# A nanobody against bacterial holo-[acyl-carrier-protein] synthase

Target, holo-[acyl-carrier-protein] synthase: MILGIGTDILEIKRIKKVFNSEKKLSRIFTEKEIFKSKGKIESLAGYFSSKESFSKALGTGIGEISFKDIEIKNTSLGKPYIKSEKLDKKIKEVFETKNNKVHLSITHSKEYVVTMVIIEGEYK

Starting nanobody, numbered sequentially along its chain: QVQLQESGGGLVQAGGSLRLSCAASGSVSDFFSTGWYRQAPGKQREFVAISIDDLTTYAGSVKGRFTISRDNAKNTVYLQMNSLEPEDTAVYYCNVDLDGVKYWGQGTQVTVSA

Structure prediction before any mutation:
């Protein structure tokens, strides 16, 4: 059952000041996300937008769950996903469910990134 | 040390608008983030909006109705609140993050009547 859906559109240039500040970058992104970005601003914009879409799908916004808690990971084939024990526990708490799944899709052009997160789960 | 002073709260009818202001002492251009939180009676303080440079994020319940902004020349952060609903009734707190330290204002009351 779909528990929540979040979408986000972000103009890539809006992350520019953060992208140019190592201090601010490390406050929003994990070391793994920074490494995987390979210095590409559009990758980091995609990660930030994904965090927004997740927080919208969860319905709580940013607060108890930080930007860094919502880490975008990649499979060996490069497919992005969101998964962690902390986020799984939060999903179960918010929706009172068991067995949840998070789906993530990221696309971008030269100027914009669009992301979508779908949270699925089974009611207890 | 940073001191924050909110203003612009008050009583408004549903569907109305208010603009909250948060004046900060000293230079605020070096903040990591600026934001707004709110606390309704008997509830936990909840996130409303945050700004990190040109990046902005809103709680789902206020997106499309509220807009965070800042005026660096006046050292002031704003929250424009449109299409207000009774559920928006709360004490609104301004927040800034400077070098990992969070500073809070004293809050301003917003009351939305049906």
């Amino acid at each position: 059952m779909i528990l929540g859906i979040g979408t986000d559109i972000l103009e890539i240039k809006r992350i520019k000041k953060v992208f140019n500040s190592e201090k601010k970058l490390s406050r929003i992104f994990t070391e793994k996300e920074i490494f995987k970005s390979k210095g590409k601003i559009e990758s980091l914009a995609g990660y930030f937008s994904s965090k927004e879409s997740f927080s919208k799908a969860l319905g709580t916004g940013i607060g108890e769950i930080s930007f860094k808690d919502i880490e975008i990971k990649n499979t060996s084939l490069g497919k992005p996903y969101i998964k962690s024990e902390k986020l799984d526990k939060k999903i179960k708490e918010v929706f009172e469910t068991k067995n949840n799944k998070v789906h993530l899709s990221i696309t971008h052009s030269k100027e914009y990134v669009v992301t979508m997160v779908i949270i699925e789960g089974e009611y207890k | 040390q940073v001191q924050l002073q909110e203003s612009g709260g008050g009583l408004v009818q549903a569907g109305g608008s208010l603009r909250l202001s948060c004046a900060a002492s000293g230079s605020v251009s070096d903040f990591f983030s600026t934001g707004w939180y709110r606390q309704a009676p008997g509830k936990q303080r909840e996130f409303v909006a945050i700004s990190i440079d040109d990046l902005t994020t809103y709680a789902g319940s206020v997106k499309g109705r509220f807009t965070i902004s800042r005026d660096n020349a006046k050292n002031t952060v704003y929250l424009q609140m449109n299409s207000l609903e009774p559920e928006d009734t709360a004490v609104y707190y301004c927040n800034v993050d400077l070098d990992g330290v969070k500073y809070w204002g004293q809050g301003t009351q917003v009351t939305v009547s049906a």

Every structure here, and every rise, fall or standstill in binding, is computed rather than measured.

## 1. T57Y

In the binder's CDR2, T57 hydrogen-bonds to target E52 and rests against it. T57Y is a predicted loss for binding. The mutant cannot be placed reliably; a large ring may fit poorly where a small hydroxyl meets the carboxylate.

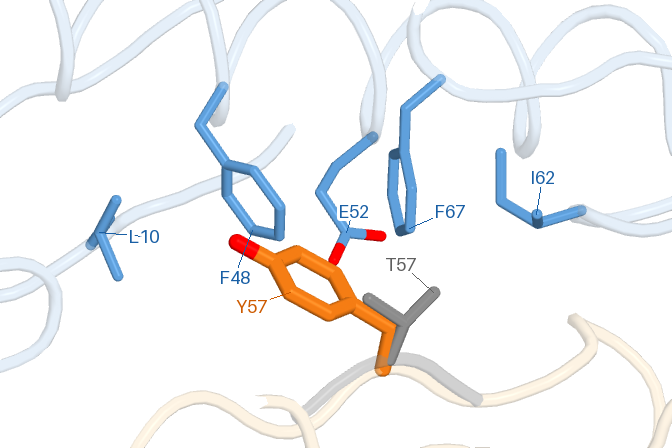
T57Y overlaid on the earlier pose, with the old side chain gray, the new orange, and target residues including F48 and E52 blue. Only one of the repeated predictions is pictured each time, with dashes for its possible hydrogen bonds; the description keeps to bonds found in a majority of the models.

## 2. D53E+T56I

Binder D53 touches target K17 and salt-bridges K24, while binder T56 grazes target E52. This form is expected to grip less tightly. No dependable pose emerges to explain why.

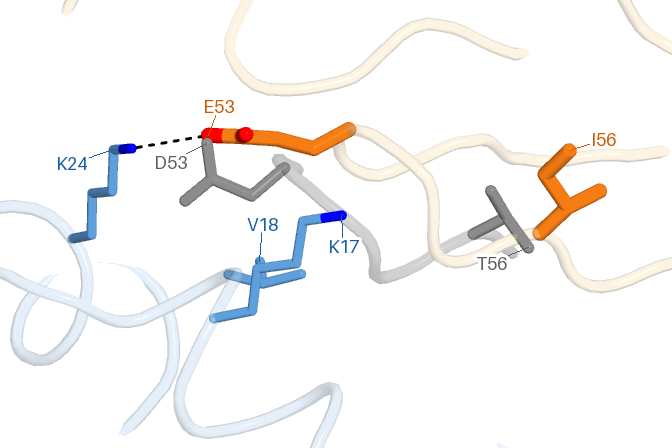
D53E+T56I with target K17, V18 and K24.

## 3. I50H+D54S

In CDR2, I50 brushes target F67, and D54 leans on target R14 and makes a backbone hydrogen bond there. The pair is predicted to far outperform the running best, and replaces it.

In a shifted pose, H50 hydrogen-bonds to target E52 and lies against F67, while S54 keeps the backbone bond. Binder D30 gains a salt bridge to target R27 and binder F32 reaches target V18 and F19, though D53 loses both lysines. Histidine plausibly suits a site that is part charged, part aromatic, but neither substitution is tested alone.

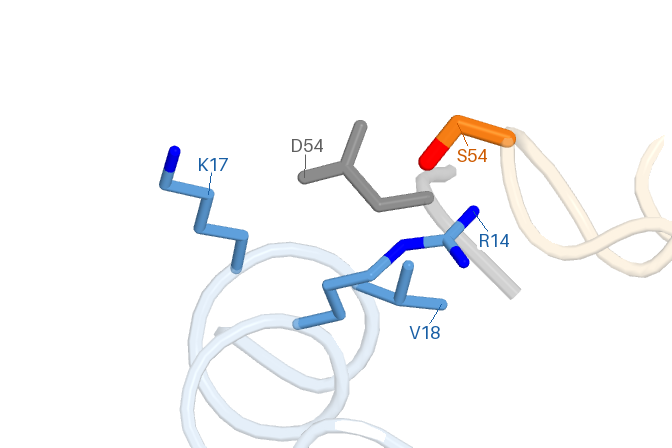
D54S with target R14, K17 and V18.

## 4. F32Q

F32 in CDR1 covers target V18, F19, K24, R27 and I28. The bottom line is poorer predicted binding. Glutamine retains only R27, and binder D30 loses its salt bridge. This patch probably needs a broad nonpolar face.

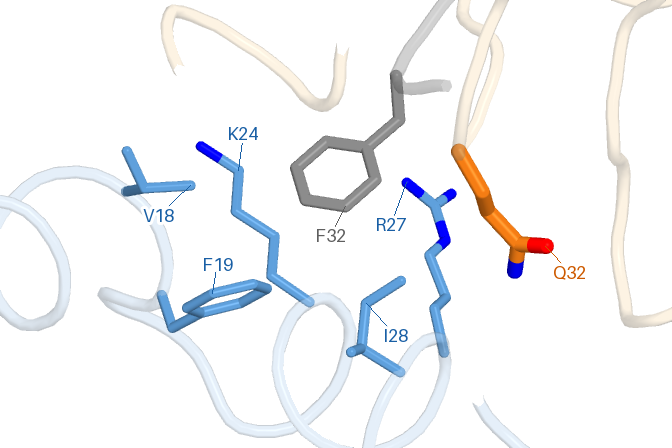
F32Q with target V18, F19, R27 and I28.

## 5. H50I+K102H

Binder H50 engages target E52 and F67; K102 in CDR3 hydrogen-bonds to the target backbone at G63 and I65. The modelled hold becomes far looser. The binder adopts another pose, with I50 on target K38 and G39 and H102 on target K40, suggesting that the lost bonds help orient it.

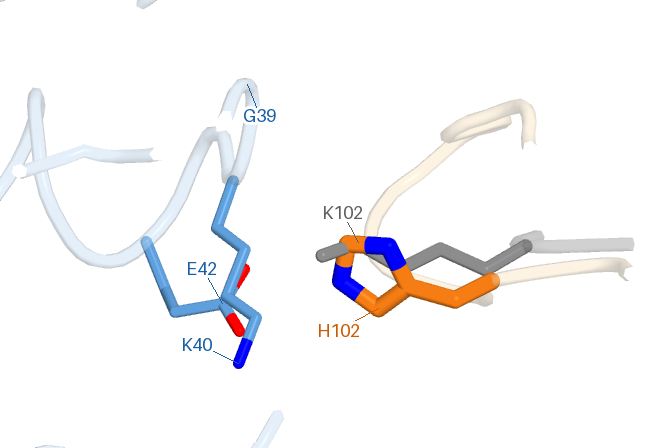
K102H with target G39, K40 and E42, the old binder overlaid on the new pose.

## 6. L55Q+G100Q

Binder L55 nestles against target R14, V18 and F48; G100 in CDR3 has no lasting partner. The pair is a large predicted loss. Q55 keeps only F48, and Q100 meets target R27. Despite some gains elsewhere, binder D30 loses its salt bridge and F32 leaves target V18 and F19. A polar amide at 55 may be ill suited to its greasy surroundings.

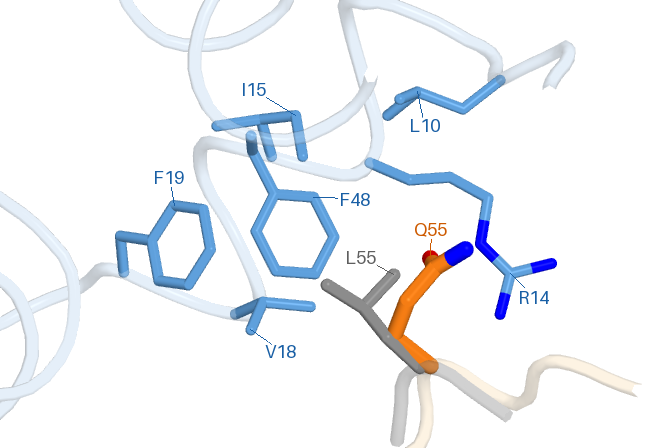
L55Q with target R14, V18 and F48.

## 7. D97Y

D97 in CDR3 only skims target R27. The D97Y form is predicted to grip less tightly. Tyrosine settles against target S66. Removing a negative charge near arginine may matter, though so faint a contact explains little.

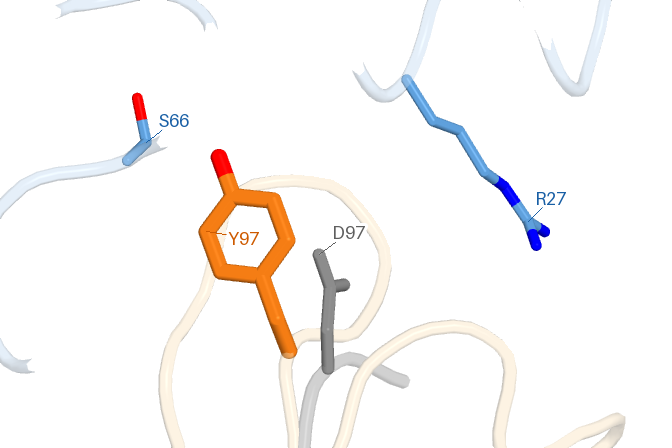
D97Y with target R27 and S66.

## 8. S33I

S33 in CDR1 makes no consistent contact. S33I is computed to outperform the running best and is kept. Isoleucine reaches target I28 and F67, while binder F32 gives up I28. The branched hydrocarbon likely fills unused nonpolar space.

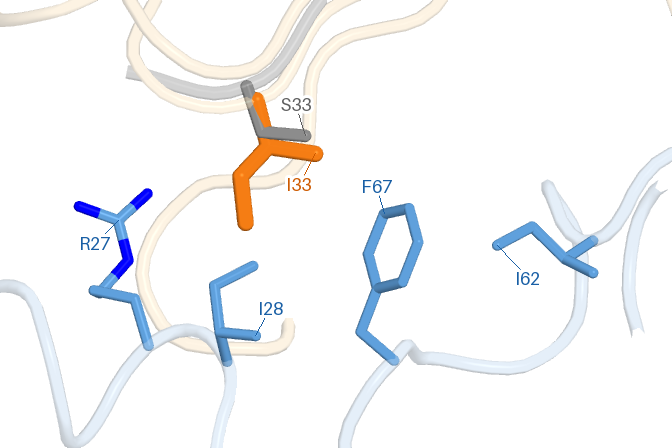
S33I with target I28 and F67.

## 9. I33F+T57H

Binder I33 sits against target I28 and F67, and T57 bonds to target E52. The bottom line is poorer modelled binding. F33 trades target I28 for I62, and H57 adds a hydrogen bond to target D8, but binder D30, F32 and Y37 lose contacts. The extra bulk may disturb the surrounding fit.

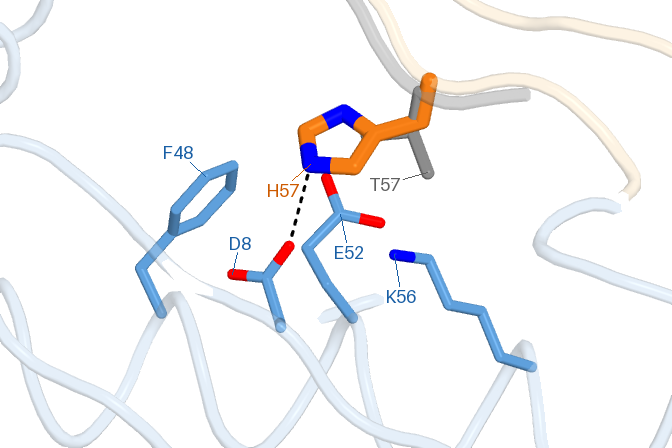
T57H with target D8, E52 and K56.

## 10. L98E

L98 in CDR3 grazes target R27. The predicted hold is about the same, so the running best stands. Glutamate forms a salt bridge with R27, but binder D97 loses its backbone hydrogen bond there, perhaps cancelling the benefit.

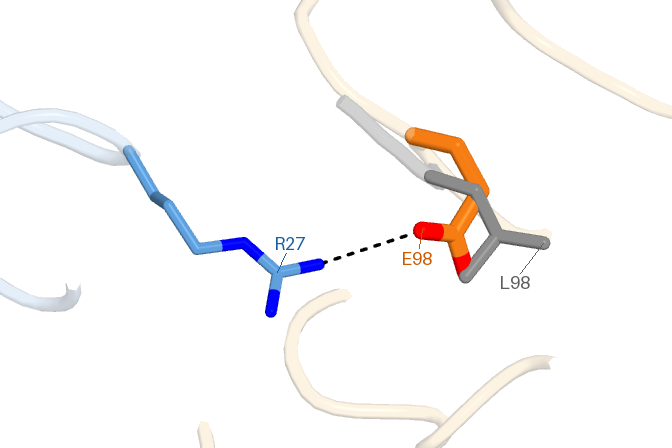
L98E with target R27.

## 11. I52V+L55I

Binder I52 contacts target F19, I28, F48 and F67; binder L55 contacts target R14, V18 and F48. The pair is a predicted gain and is carried forward. Valine keeps the same partners, and I55 adds target L10. Subtle reshaping probably improves the hydrophobic fit, though either substitution could be responsible.

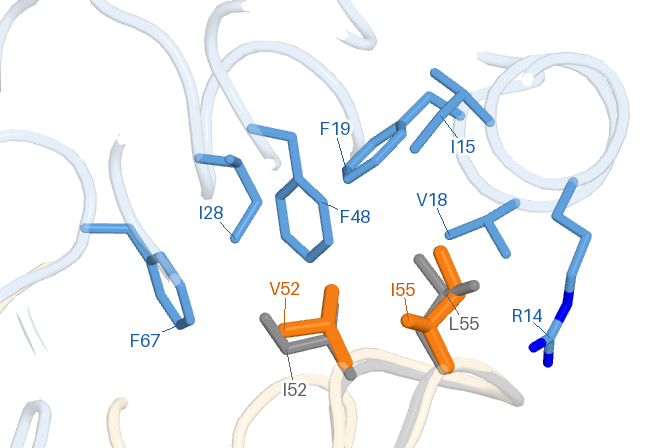
I52V+L55I with target V18, F19, F48 and F67.

## 12. H50K+D97W

Binder H50 engages target E52 and F67, and D97 makes a backbone hydrogen bond with target R27. This form is expected to grip far less tightly. With no trustworthy pose the cause is unclear, but offering E52 a positive charge does not suffice in this pairing.

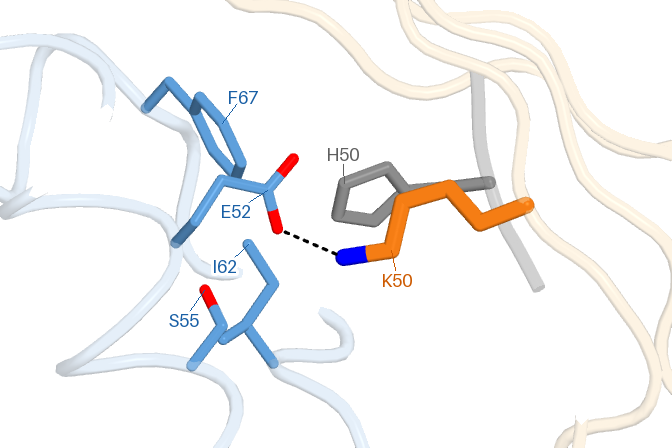
H50K with target E52, I62 and F67.

## 13. D53E+L98I

Binder D53 now rests on target V18, and L98 brushes target R27. The mutant is predicted to outperform the running best and succeeds it.

E53 keeps V18 and adds a salt bridge to target K24, while I98 remains peripheral. Binder F32, Y37 and T57 gain contacts, and K102 releases target I65. Glutamate's longer reach may help. It also appears in the unfavorable mutant 2, so its value may depend on the pose or the accompanying substitution.

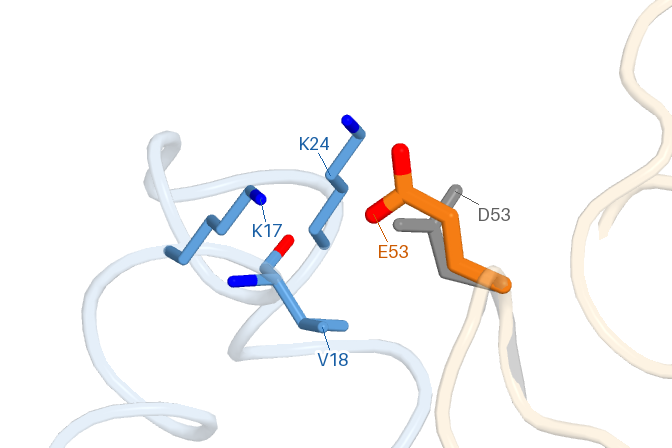
D53E with target K17, V18 and K24.

## 14. H50F+T57Y

Binder H50 and T57 both hydrogen-bond to target E52. The bottom line is much poorer predicted binding. F50 still touches target I62 and F67, and Y57 bonds to target D8, but neither bonds to E52. Framework Q44 and F47 also lose contacts. Covering a carboxylate while removing its partners is probably costly.

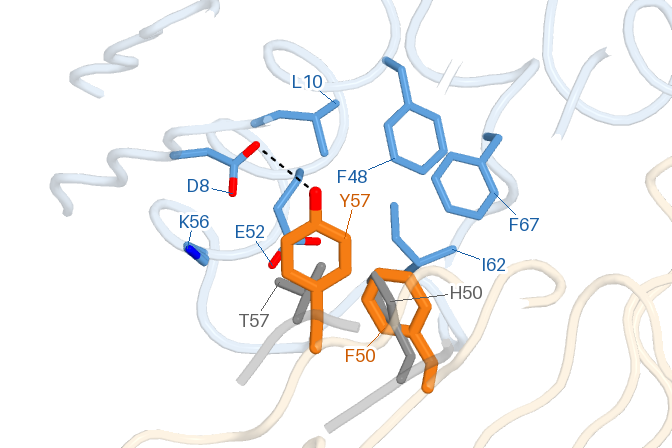
H50F+T57Y with target D8, E52 and F67.

## 15. F32I+K102F

Binder F32 spans target V18, F19, K24, R27 and I28; K102 bonds to the backbone of target I62 and touches G63 and S66. The computed hold is looser. I32 keeps only K24 and R27, and F102 meets target I62 and G63 without the bond. Reduced coverage and a missing donor may both contribute.

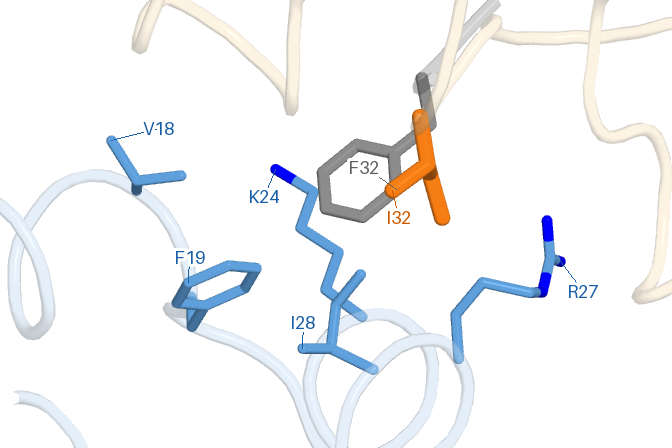
F32I with target V18, F19, K24 and R27.

## 16. V52M+S54K

Binder V52 sits among target F19, I28, F48 and F67, and S54 hydrogen-bonds to target R14. The pair is a predicted loss. M52 misses F67, K54 keeps only the backbone bond, and binder D30 and F32 lose contacts. Methionine may fit awkwardly, and lysine may be repelled by the arginine.

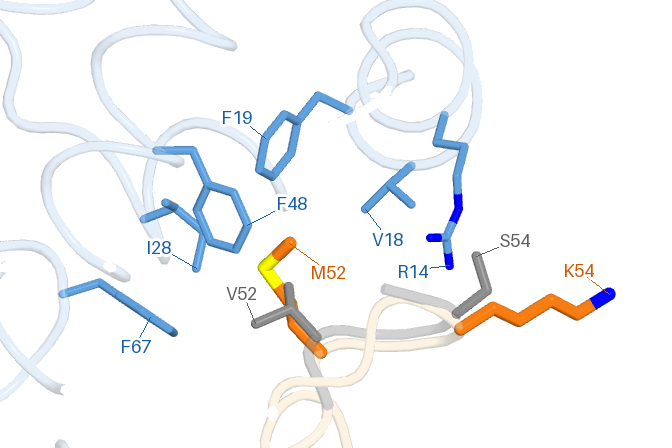
V52M+S54K with target R14, F19 and F67.

## 17. F32L+I55P

Binder F32 covers the patch around target F19, and I55 touches target L10, R14, V18 and F48. This form is predicted to grip far less tightly. L32 retains only target R27, P55 loses L10 and R14, and binder S54 loses its backbone bond. Leucine may be too small, and proline may distort CDR2.

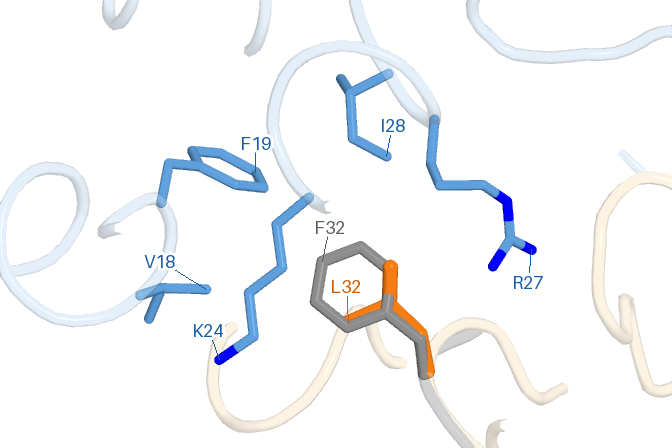
F32L with target V18, F19 and R27.

## 18. G100S

Binder G100 lightly touches target R27. G100S is predicted to roughly match the running best and is not kept. Serine is equally marginal, which likely explains the tolerance, although binder T57 slips off target K56.

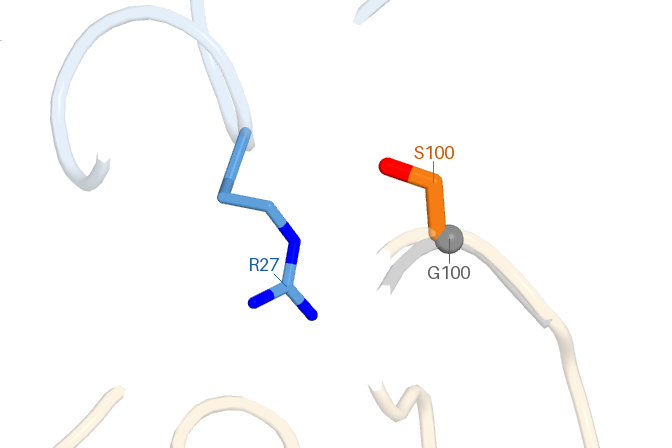
G100S with target R27.

## 19. I33Y+H50P

Binder I33 contacts target I28 and F67; binder H50 engages target E52, I62 and F67. The bottom line is far poorer predicted binding. Y33 keeps its partners and bonds to the backbone of target R27, but P50 makes no lasting contact. Losing the histidine's interactions plausibly outweighs the new bond.

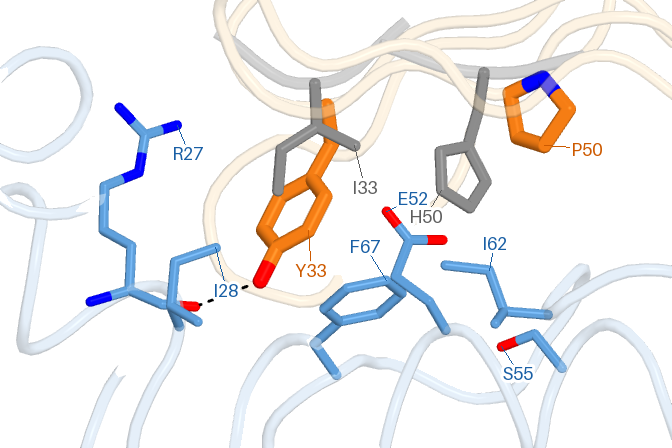
I33Y+H50P with target R27, E52 and F67.

## What the predictions favor

The best design carries S33I+I50H+I52V+D53E+D54S+L55I+L98I and is predicted to bind far better than the start, with a confidently modelled interface.

Final sequence: QVQLQESGGGLVQAGGSLRLSCAASGSVSDFFITGWYRQAPGKQREFVAHSVESITTYAGSVKGRFTISRDNAKNTVYLQMNSLEPEDTAVYYCNVDIDGVKYWGQGTQVTVSA

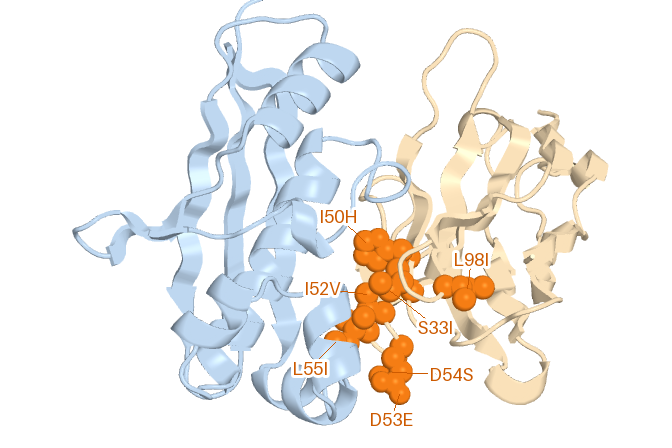
The final complex, with the target pale blue, the binder pale orange and substituted side chains as orange spheres.

The predictions favor a hydrophobic core of well-matched shapes. Binder position 32 prefers phenylalanine over target V18 and F19, while 33, 52 and 55 prefer branched aliphatic side chains against the surface formed by target L10, I28, F48 and F67.

Polar partners surround this core. Binder H50 and T57 hydrogen-bond to target E52, and a small S54 bonds to target R14. Acidic binder residues at 30 and 97 pair with target R27, and another at 53 with target K24. Binder Y37, F47 and K102 hold the backbone of the target loop from G59 to G63.

The predictions disfavor rings at 57, aromatics at 33 or 97, smaller side chains at 32, glutamine or proline at 55, and above all replacing H50, although much of this evidence comes from paired substitutions. Positions 98 and 100 tolerate some variation. A new contact seldom appears worth making if it costs the core its packing or target E52 its hydrogen bonds.